Biochemist: This site on NapD, a chaperone from Pseudomonadota, is a sheet surface where greasy side chains lie among acidic ones and exposed backbone. How does a minibinder cover it without stranding polar groups away from water?

The target is: MSHEQTEDEGYIGCIVGAVVQLKPDTATETGQQLAACAGVEIHGEDEQSRLVITMEAATSKAALKLTEQIQNMDGVLSVTPVYQHCEENQQQDQQGGWKWR

The starting binder is: NNNSNGAFARRVRARVRDQRRTMRRLIPAGKISPELERSFDDALDYLRRNPRISVREGRRMLKDLQMRLQFGVIAAQ

The predicted pose of the binder on its target:
């Protein structure tokens, strides 16, 4: 039984970093579809239509489902996870103050 | 307040360290940029100074590091 520390509610959830290879012919349209996926952020694209993305999900099962959704998009050739870690039992919290420098 | 005891910051720190180990496994040592190495050191320093980091802030940090790791992997290919 997954019993989370509900009072602390500070679980990270699932954060997956992945590289997505797009078909070049439809990369703009496919990238737009990808950006519309809940929990997905696109961070950049290279000259070979490879996207750097992160995926957030509340559970490992949801992260897997999101990965499968992306893999099944018509313009997606592959999804290669680079790093994944999951801590289940996510709760909403304050907006962050972290700034990257 | 659900992260006032620093437990969440400790979990984020563990994940940052795990991401750094992954970086070192995936990217040849000579191809890891000093900037990428510094991003992990900076994140760990921030976590030491901010034991009450919020969940949203912690997730943002982890996503930023993942982004940087992935660009580093691509650049090393």
């Amino acid at each position: 039984m997954s019993h989370e520390q509900t009072e602390d509610e500070g679980y990270i959830g699932c954060i997956v970093g992945a590289v997505v290879q797009l078909k070049p012919d439809t990369a703009t349209e496919t990238g737009q579809q990808l950006a519309a996926c809940a929990g997905v952020e696109i961070h950049g694209e290279d000259e070979q239509s490879r996207l750097v993305i992160t995926m957030e999900a509340a559970t490992s099962k949801a992260a897997l489902k999101l990965t499968e959704q992306i893999q099944n998009m018509d313009g997606v050739l592959s999804v290669t996870p680079v790093y994944q870690h999951c801590e289940e039992n996510q709760q909403q919290d304050q907006q962050g103050g972290w700034k990257w420098r | 307040n659900n992260n006032s005891n620093g437990a969440f910051a400790r979990r984020v720190r563990a994940r940052v360290r795990d991401q750094r180990r992954t970086m070192r496994r995936l990217i040849p040592a000579g191809k890891i940029s000093p900037e990428l190495e510094r991003s992990f050191d900076d994140a760990l320093d921030y976590l030491r100074r901010n034991p009450r980091i919020s969940v949203r802030e912690g997730r943002r940090m982890l996503k930023d590091l993942q982004m940087r790791l992935q660009f580093g992997v691509i650049a090393a290919q």

Structural biologist: It lays helices 1 and 3 across that surface. Every structure and binding effect here is a computer model's judgment, not a measurement.

Biochemist: Take the binder mutation F71T first. The phenylalanine, in helix 3, rests on target H43 and V52.

Structural biologist: Predicted binding is about the same. Threonine hardly reaches either residue and the binder shifts, so the ring seems dispensable here. The starting design remains our baseline.

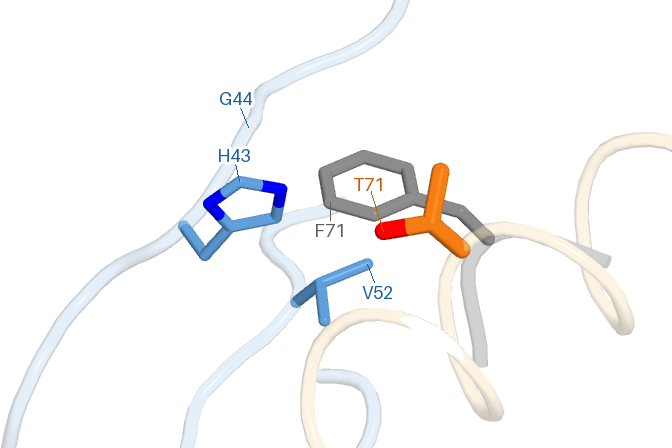
F71T near target H43 and V52, with the old side chain gray, the new one orange and target residues blue. Throughout, dashed lines are the polar contacts of just the one model drawn; the text follows the consensus of the predictions, so the two can differ.

Biochemist: What about R15V in helix 1? Arginine lies against target I12, Y83 and H85, and hydrogen-bonds to the backbone of G13 and H85.

Structural biologist: That mutant is far more likely to bind, by the model, and becomes the baseline. Valine keeps only the packing on H85, while binder Q66 gains contact with target T54. Perhaps accommodating the long arginine costs more than its hydrogen bonds repay.

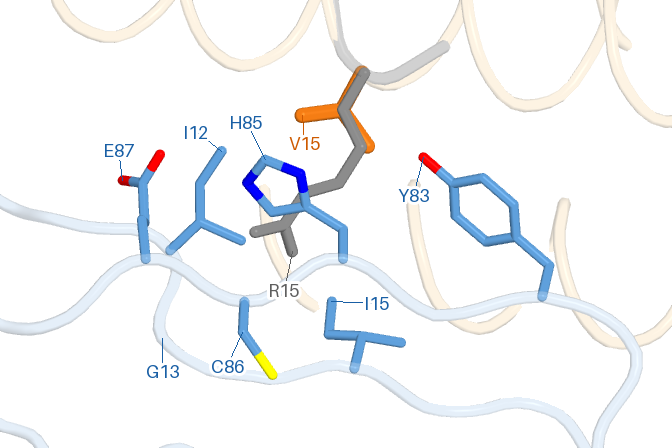
R15V beside target I12, G13, Y83 and H85.

Biochemist: And V15Y, replacing that valine against target H85?

Structural biologist: It is predicted to impair binding severely. Tyrosine touches target I12, H85 and E87 and hydrogen-bonds to E87, but binder V12 loses target I12. Valine beats both larger residues, which suggests that a compact side chain lets the helix settle better.

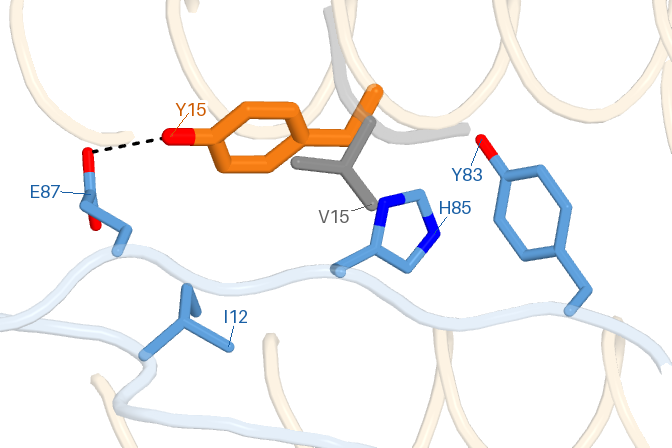
V15Y with target I12, H85 and E87.

Biochemist: Binder Q19, also in helix 1, leans on target Y83. What does Q19P do?

Structural biologist: The model makes binding far less likely. It offers no reliable placement, so contacts can't be read. Proline lacks a backbone amide hydrogen and probably disrupts the helix.

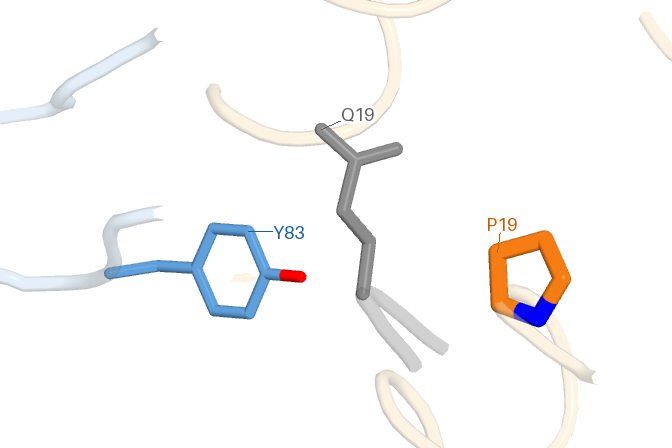
Q19P, overlaid on the baseline's pose, beside target Y83.

Biochemist: In helix 3, L62 sits on target I12 and I15. How does L62K fare?

Structural biologist: Predicted binding is greatly impaired, again with no trustworthy pose. Burying a charge against isoleucines would plausibly be costly.

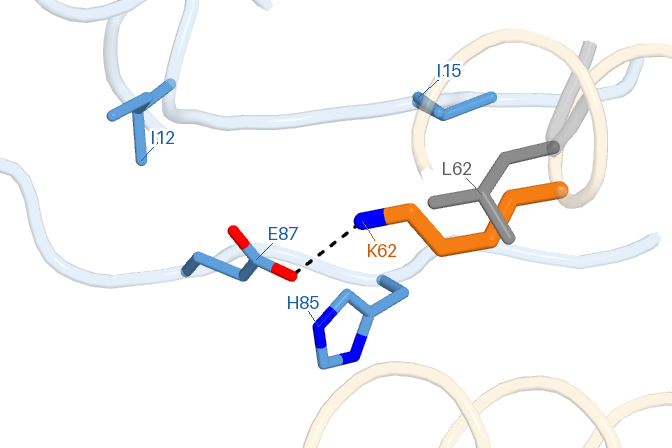
L62K near target I12 and I15.

Biochemist: And L62Q, a neutral residue facing those same isoleucines?

Structural biologist: It too is far less likely to bind, by the model. Glutamine keeps target I15 but loses I12, the binder moves, and its R11 loses a hydrogen bond to the backbone of target G10. Even an uncharged amide seems poorly suited to this greasy patch.

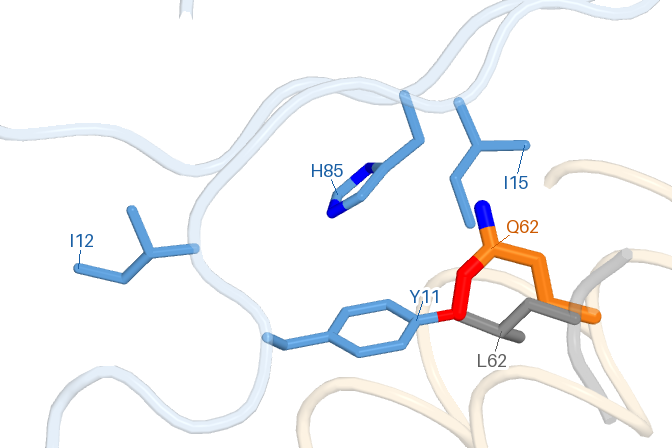
L62Q alongside target I12 and I15.

Biochemist: R59 in helix 3 hydrogen-bonds to the backbone of target Y11 and I12. What about R59N?

Structural biologist: The prediction is a large impairment of binding. Asparagine only grazes that loop, and binder F8 and V12 lose their contacts with it. Arginine's reach probably helps hold the loop against the binder.

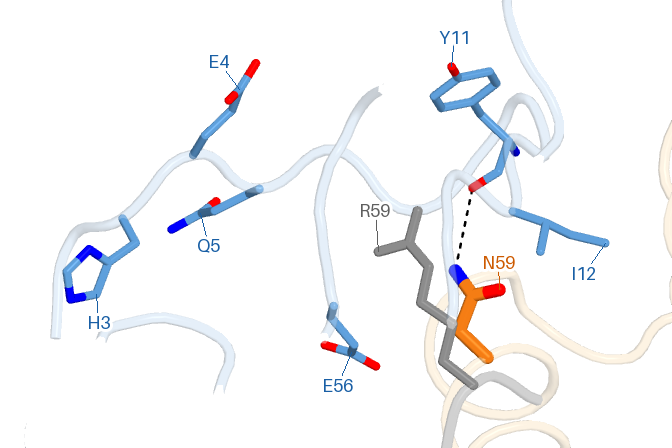
R59N with target Y11, I12 and E56.

Biochemist: V73, late in helix 3, just brushes target V82. What happens with V73A?

Structural biologist: Binding is about as likely, by the model, so the baseline keeps valine. Alanine makes no lasting contact. Binder I74 loses target V19, and binder Q77 its hydrogen bond to target R50, apparently at little cost.

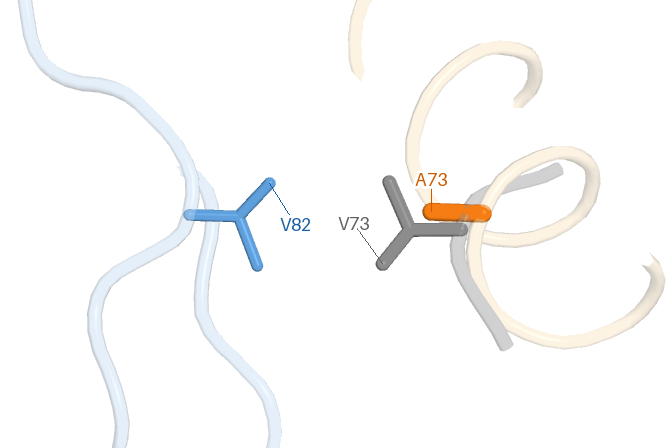
V73A near target V82.

Biochemist: And M67K? That helix 3 methionine lies against target H43.

Structural biologist: It is predicted to impair binding. Lysine still lies against H43, so the contacts don't explain it. Partly burying its charge may be the penalty.

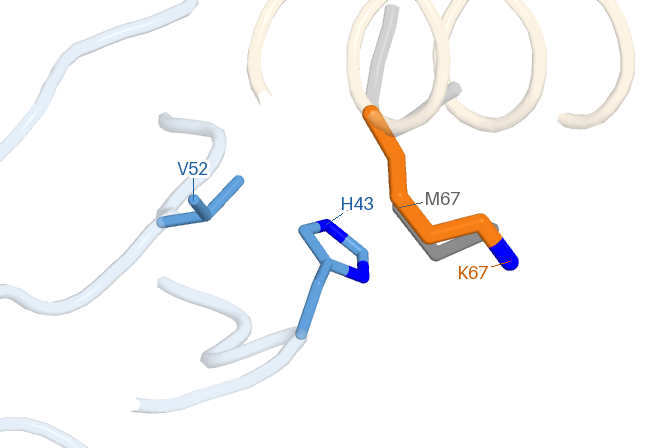
M67K beside target H43 and V52.

Biochemist: Back at the leucine on target I12 and I15, what does L62H do?

Structural biologist: The model finds it less likely to bind, though the drop is smaller than with lysine or glutamine. Histidine retains both isoleucines and adds target H85. Its ring may fill the space reasonably while being too polar to match leucine.

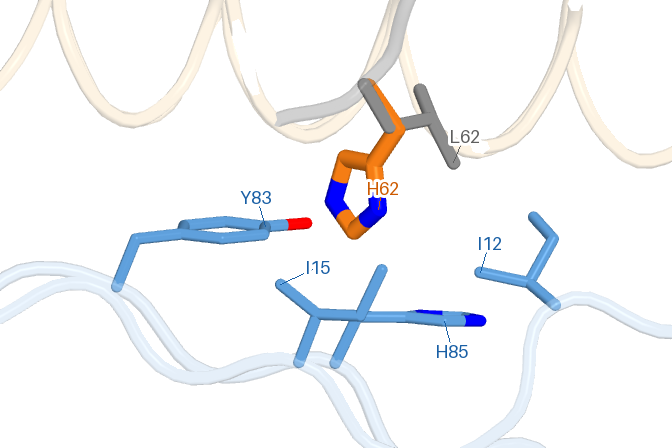
L62H among target I12, I15 and H85.

Biochemist: Q70 in helix 3 contacts target G17, A18, V52 and V82, and hydrogen-bonds to the backbone of A18 and I53. What about Q70A?

Structural biologist: It is predicted to improve binding, and joins R15V in the baseline. Alanine nestles against target V52 and V82. Binder R59 gains packing on target I12 and I15, and binder Q66 bonds to the backbone of I15, though some other packing is lost. A small nonpolar residue may seat the helix better and spare the cost of stripping water from an amide.

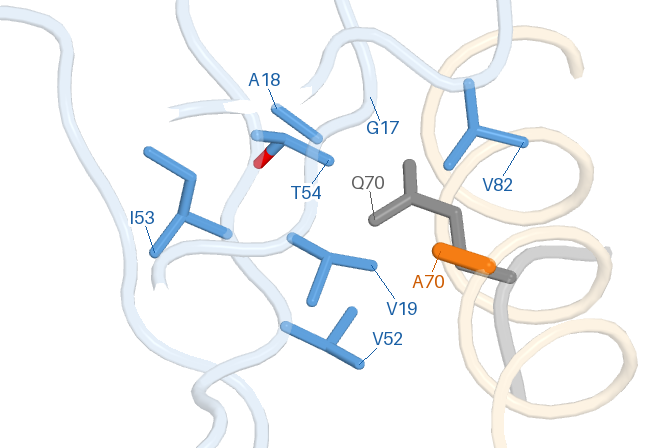
Q70A with target A18, V52, I53 and V82.

Biochemist: On that baseline, how about L62A, shortening the leucine that covers target I12 and I15?

Structural biologist: Binding becomes far less likely, by the model. Alanine scarcely reaches I15 and loses I12. Taken with the other substitutions, this suggests the position needs bulk as well as hydrophobicity.

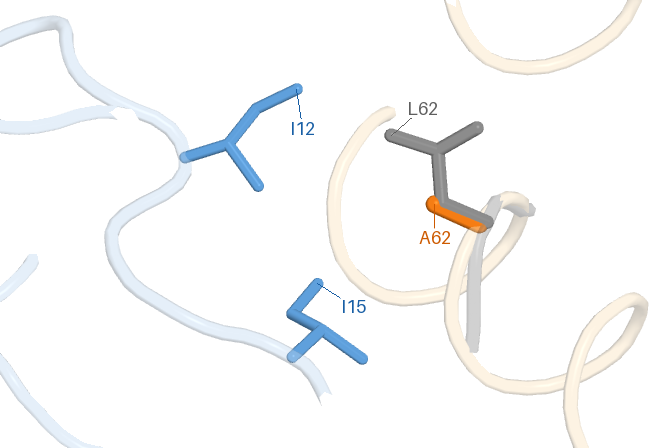
L62A opposite target I12 and I15.

Biochemist: And V73P, at the valine that skims target V82?

Structural biologist: Predicted binding is badly impaired. Proline has no stable target contact, but neither does the tolerated alanine, so distortion of helix 3 is the likelier cause. New salt bridges from binder R59 and R60 to target E56 and E41 don't rescue it.

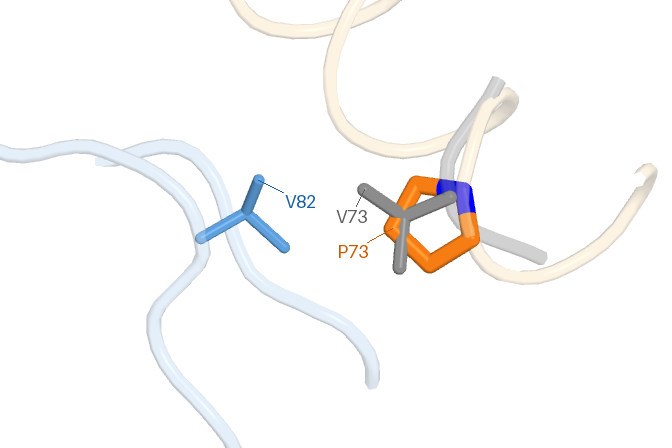
V73P beside target V82.

Biochemist: I74 in helix 3 touches target V19, D46 and R50. What does I74L do?

Structural biologist: It leaves predicted binding essentially unchanged, and isoleucine stays. Leucine holds V19 and R50 but not D46, so the exact branching seems unimportant here.

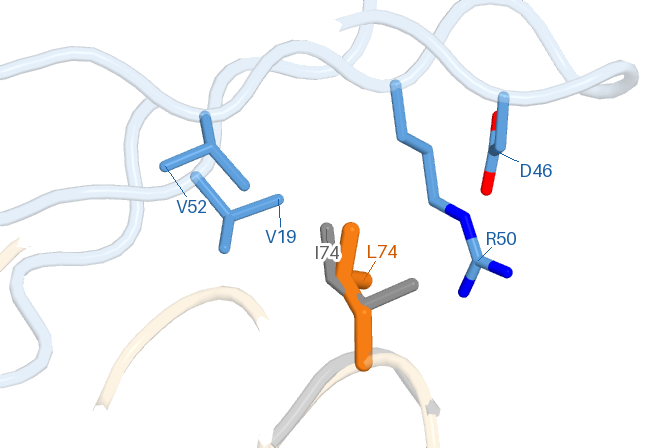
I74L with target V19, D46 and R50.

Biochemist: Q66 in helix 3 now hydrogen-bonds to the backbone of target I15 and G17, and rests against I15 and Y83. What about Q66Y?

Structural biologist: This mutant is much less likely to bind, by the model. Tyrosine instead lies over target G17, V52, T54 and V82 and bonds to the backbone of A18. Binder A70 loses target V82, and binder I74 loses target R50. The ring probably crowds its neighbours while abandoning glutamine's backbone partners.

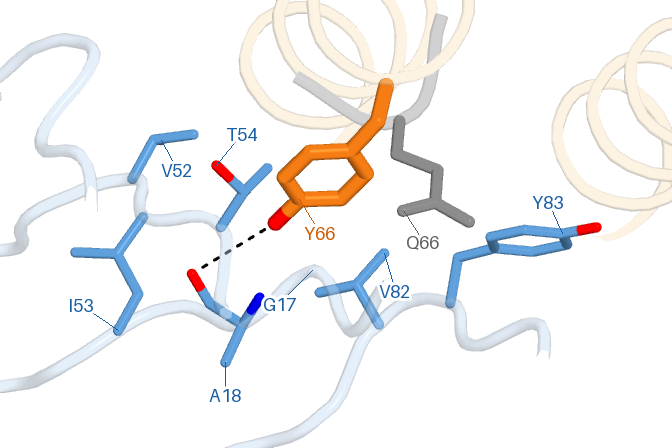
Q66Y among target G17, A18, V52, T54 and V82.

Biochemist: And Q19I, where glutamine meets target Y83?

Structural biologist: The model predicts improved binding, and the mutation enters the baseline. Isoleucine also meets Y83, plausibly giving the ring a better nonpolar partner while, unlike proline, preserving the helix. Binder R59 gains a salt bridge to target E56, and binder Q66 switches a backbone hydrogen bond from target G17 to Y83.

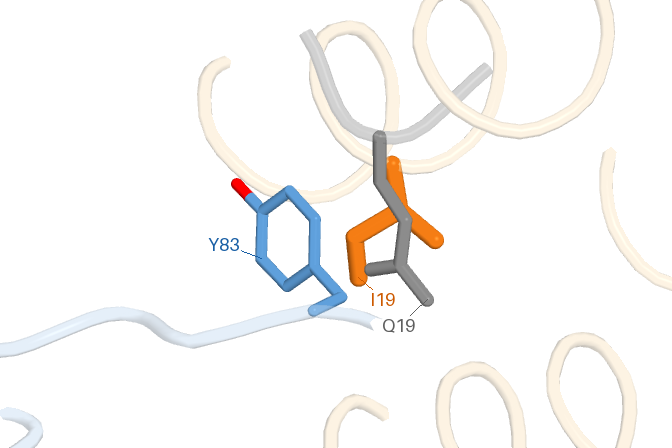
Q19I against target Y83.

Biochemist: What about M67L, at the methionine on target H43?

Structural biologist: By the model, it is less likely to bind. Leucine keeps H43 and adds target V52, while binder I74 loses target R50. Since lysine also falls short, the spot may prefer a chain that is both flexible and uncharged.

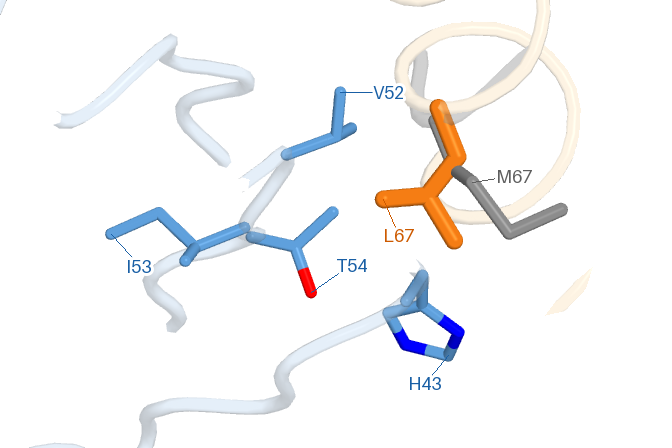
M67L near target H43 and V52.

Biochemist: Which design comes out best overall?

Structural biologist: The one carrying R15V, Q19I and Q70A. By the model, it is far more likely to bind than the start, and its interface is confidently predicted.

Its sequence is: NNNSNGAFARRVRAVVRDIRRTMRRLIPAGKISPELERSFDDALDYLRRNPRISVREGRRMLKDLQMRLAFGVIAAQ

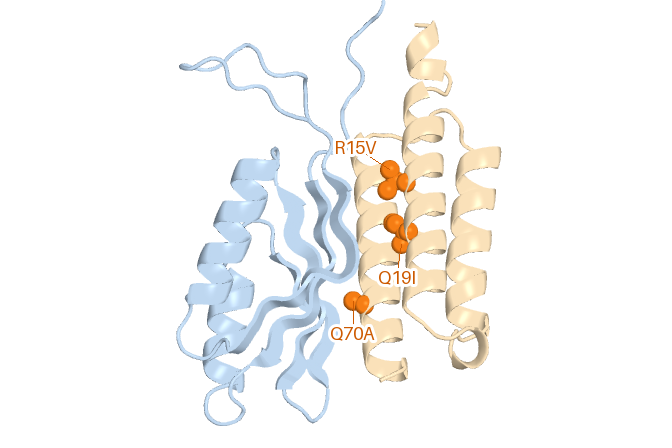
The whole final complex, with the target pale blue, the binder pale orange and the side chains of R15V, Q19I and Q70A as orange spheres.

Biochemist: So what does this target want from a binder?

Structural biologist: The predictions favor nonpolar side chains sized to each spot. That means leucine at binder position 62 over target I12 and I15, compact valine at 15 by target H85, isoleucine at 19 on target Y83, methionine at 67 on target H43, and alanine at 70 against target V52 and V82.

They also favor polar residues that reach the target's backbone from binder positions 59 and 66, namely arginine and glutamine. Binder R11 pairs with target E87, and binder K63 with target E41 and E56, though no mutant tests those bridges. Binder positions 71, 73 and 74 tolerate some change.

The predictions argue against proline in these helices, polar or tiny residues at 62, a short side chain at 59, and tyrosine at 15 or 66. Fit appears to matter more than added contacts, since at 15 and 70 the preferred residues give up hydrogen bonds.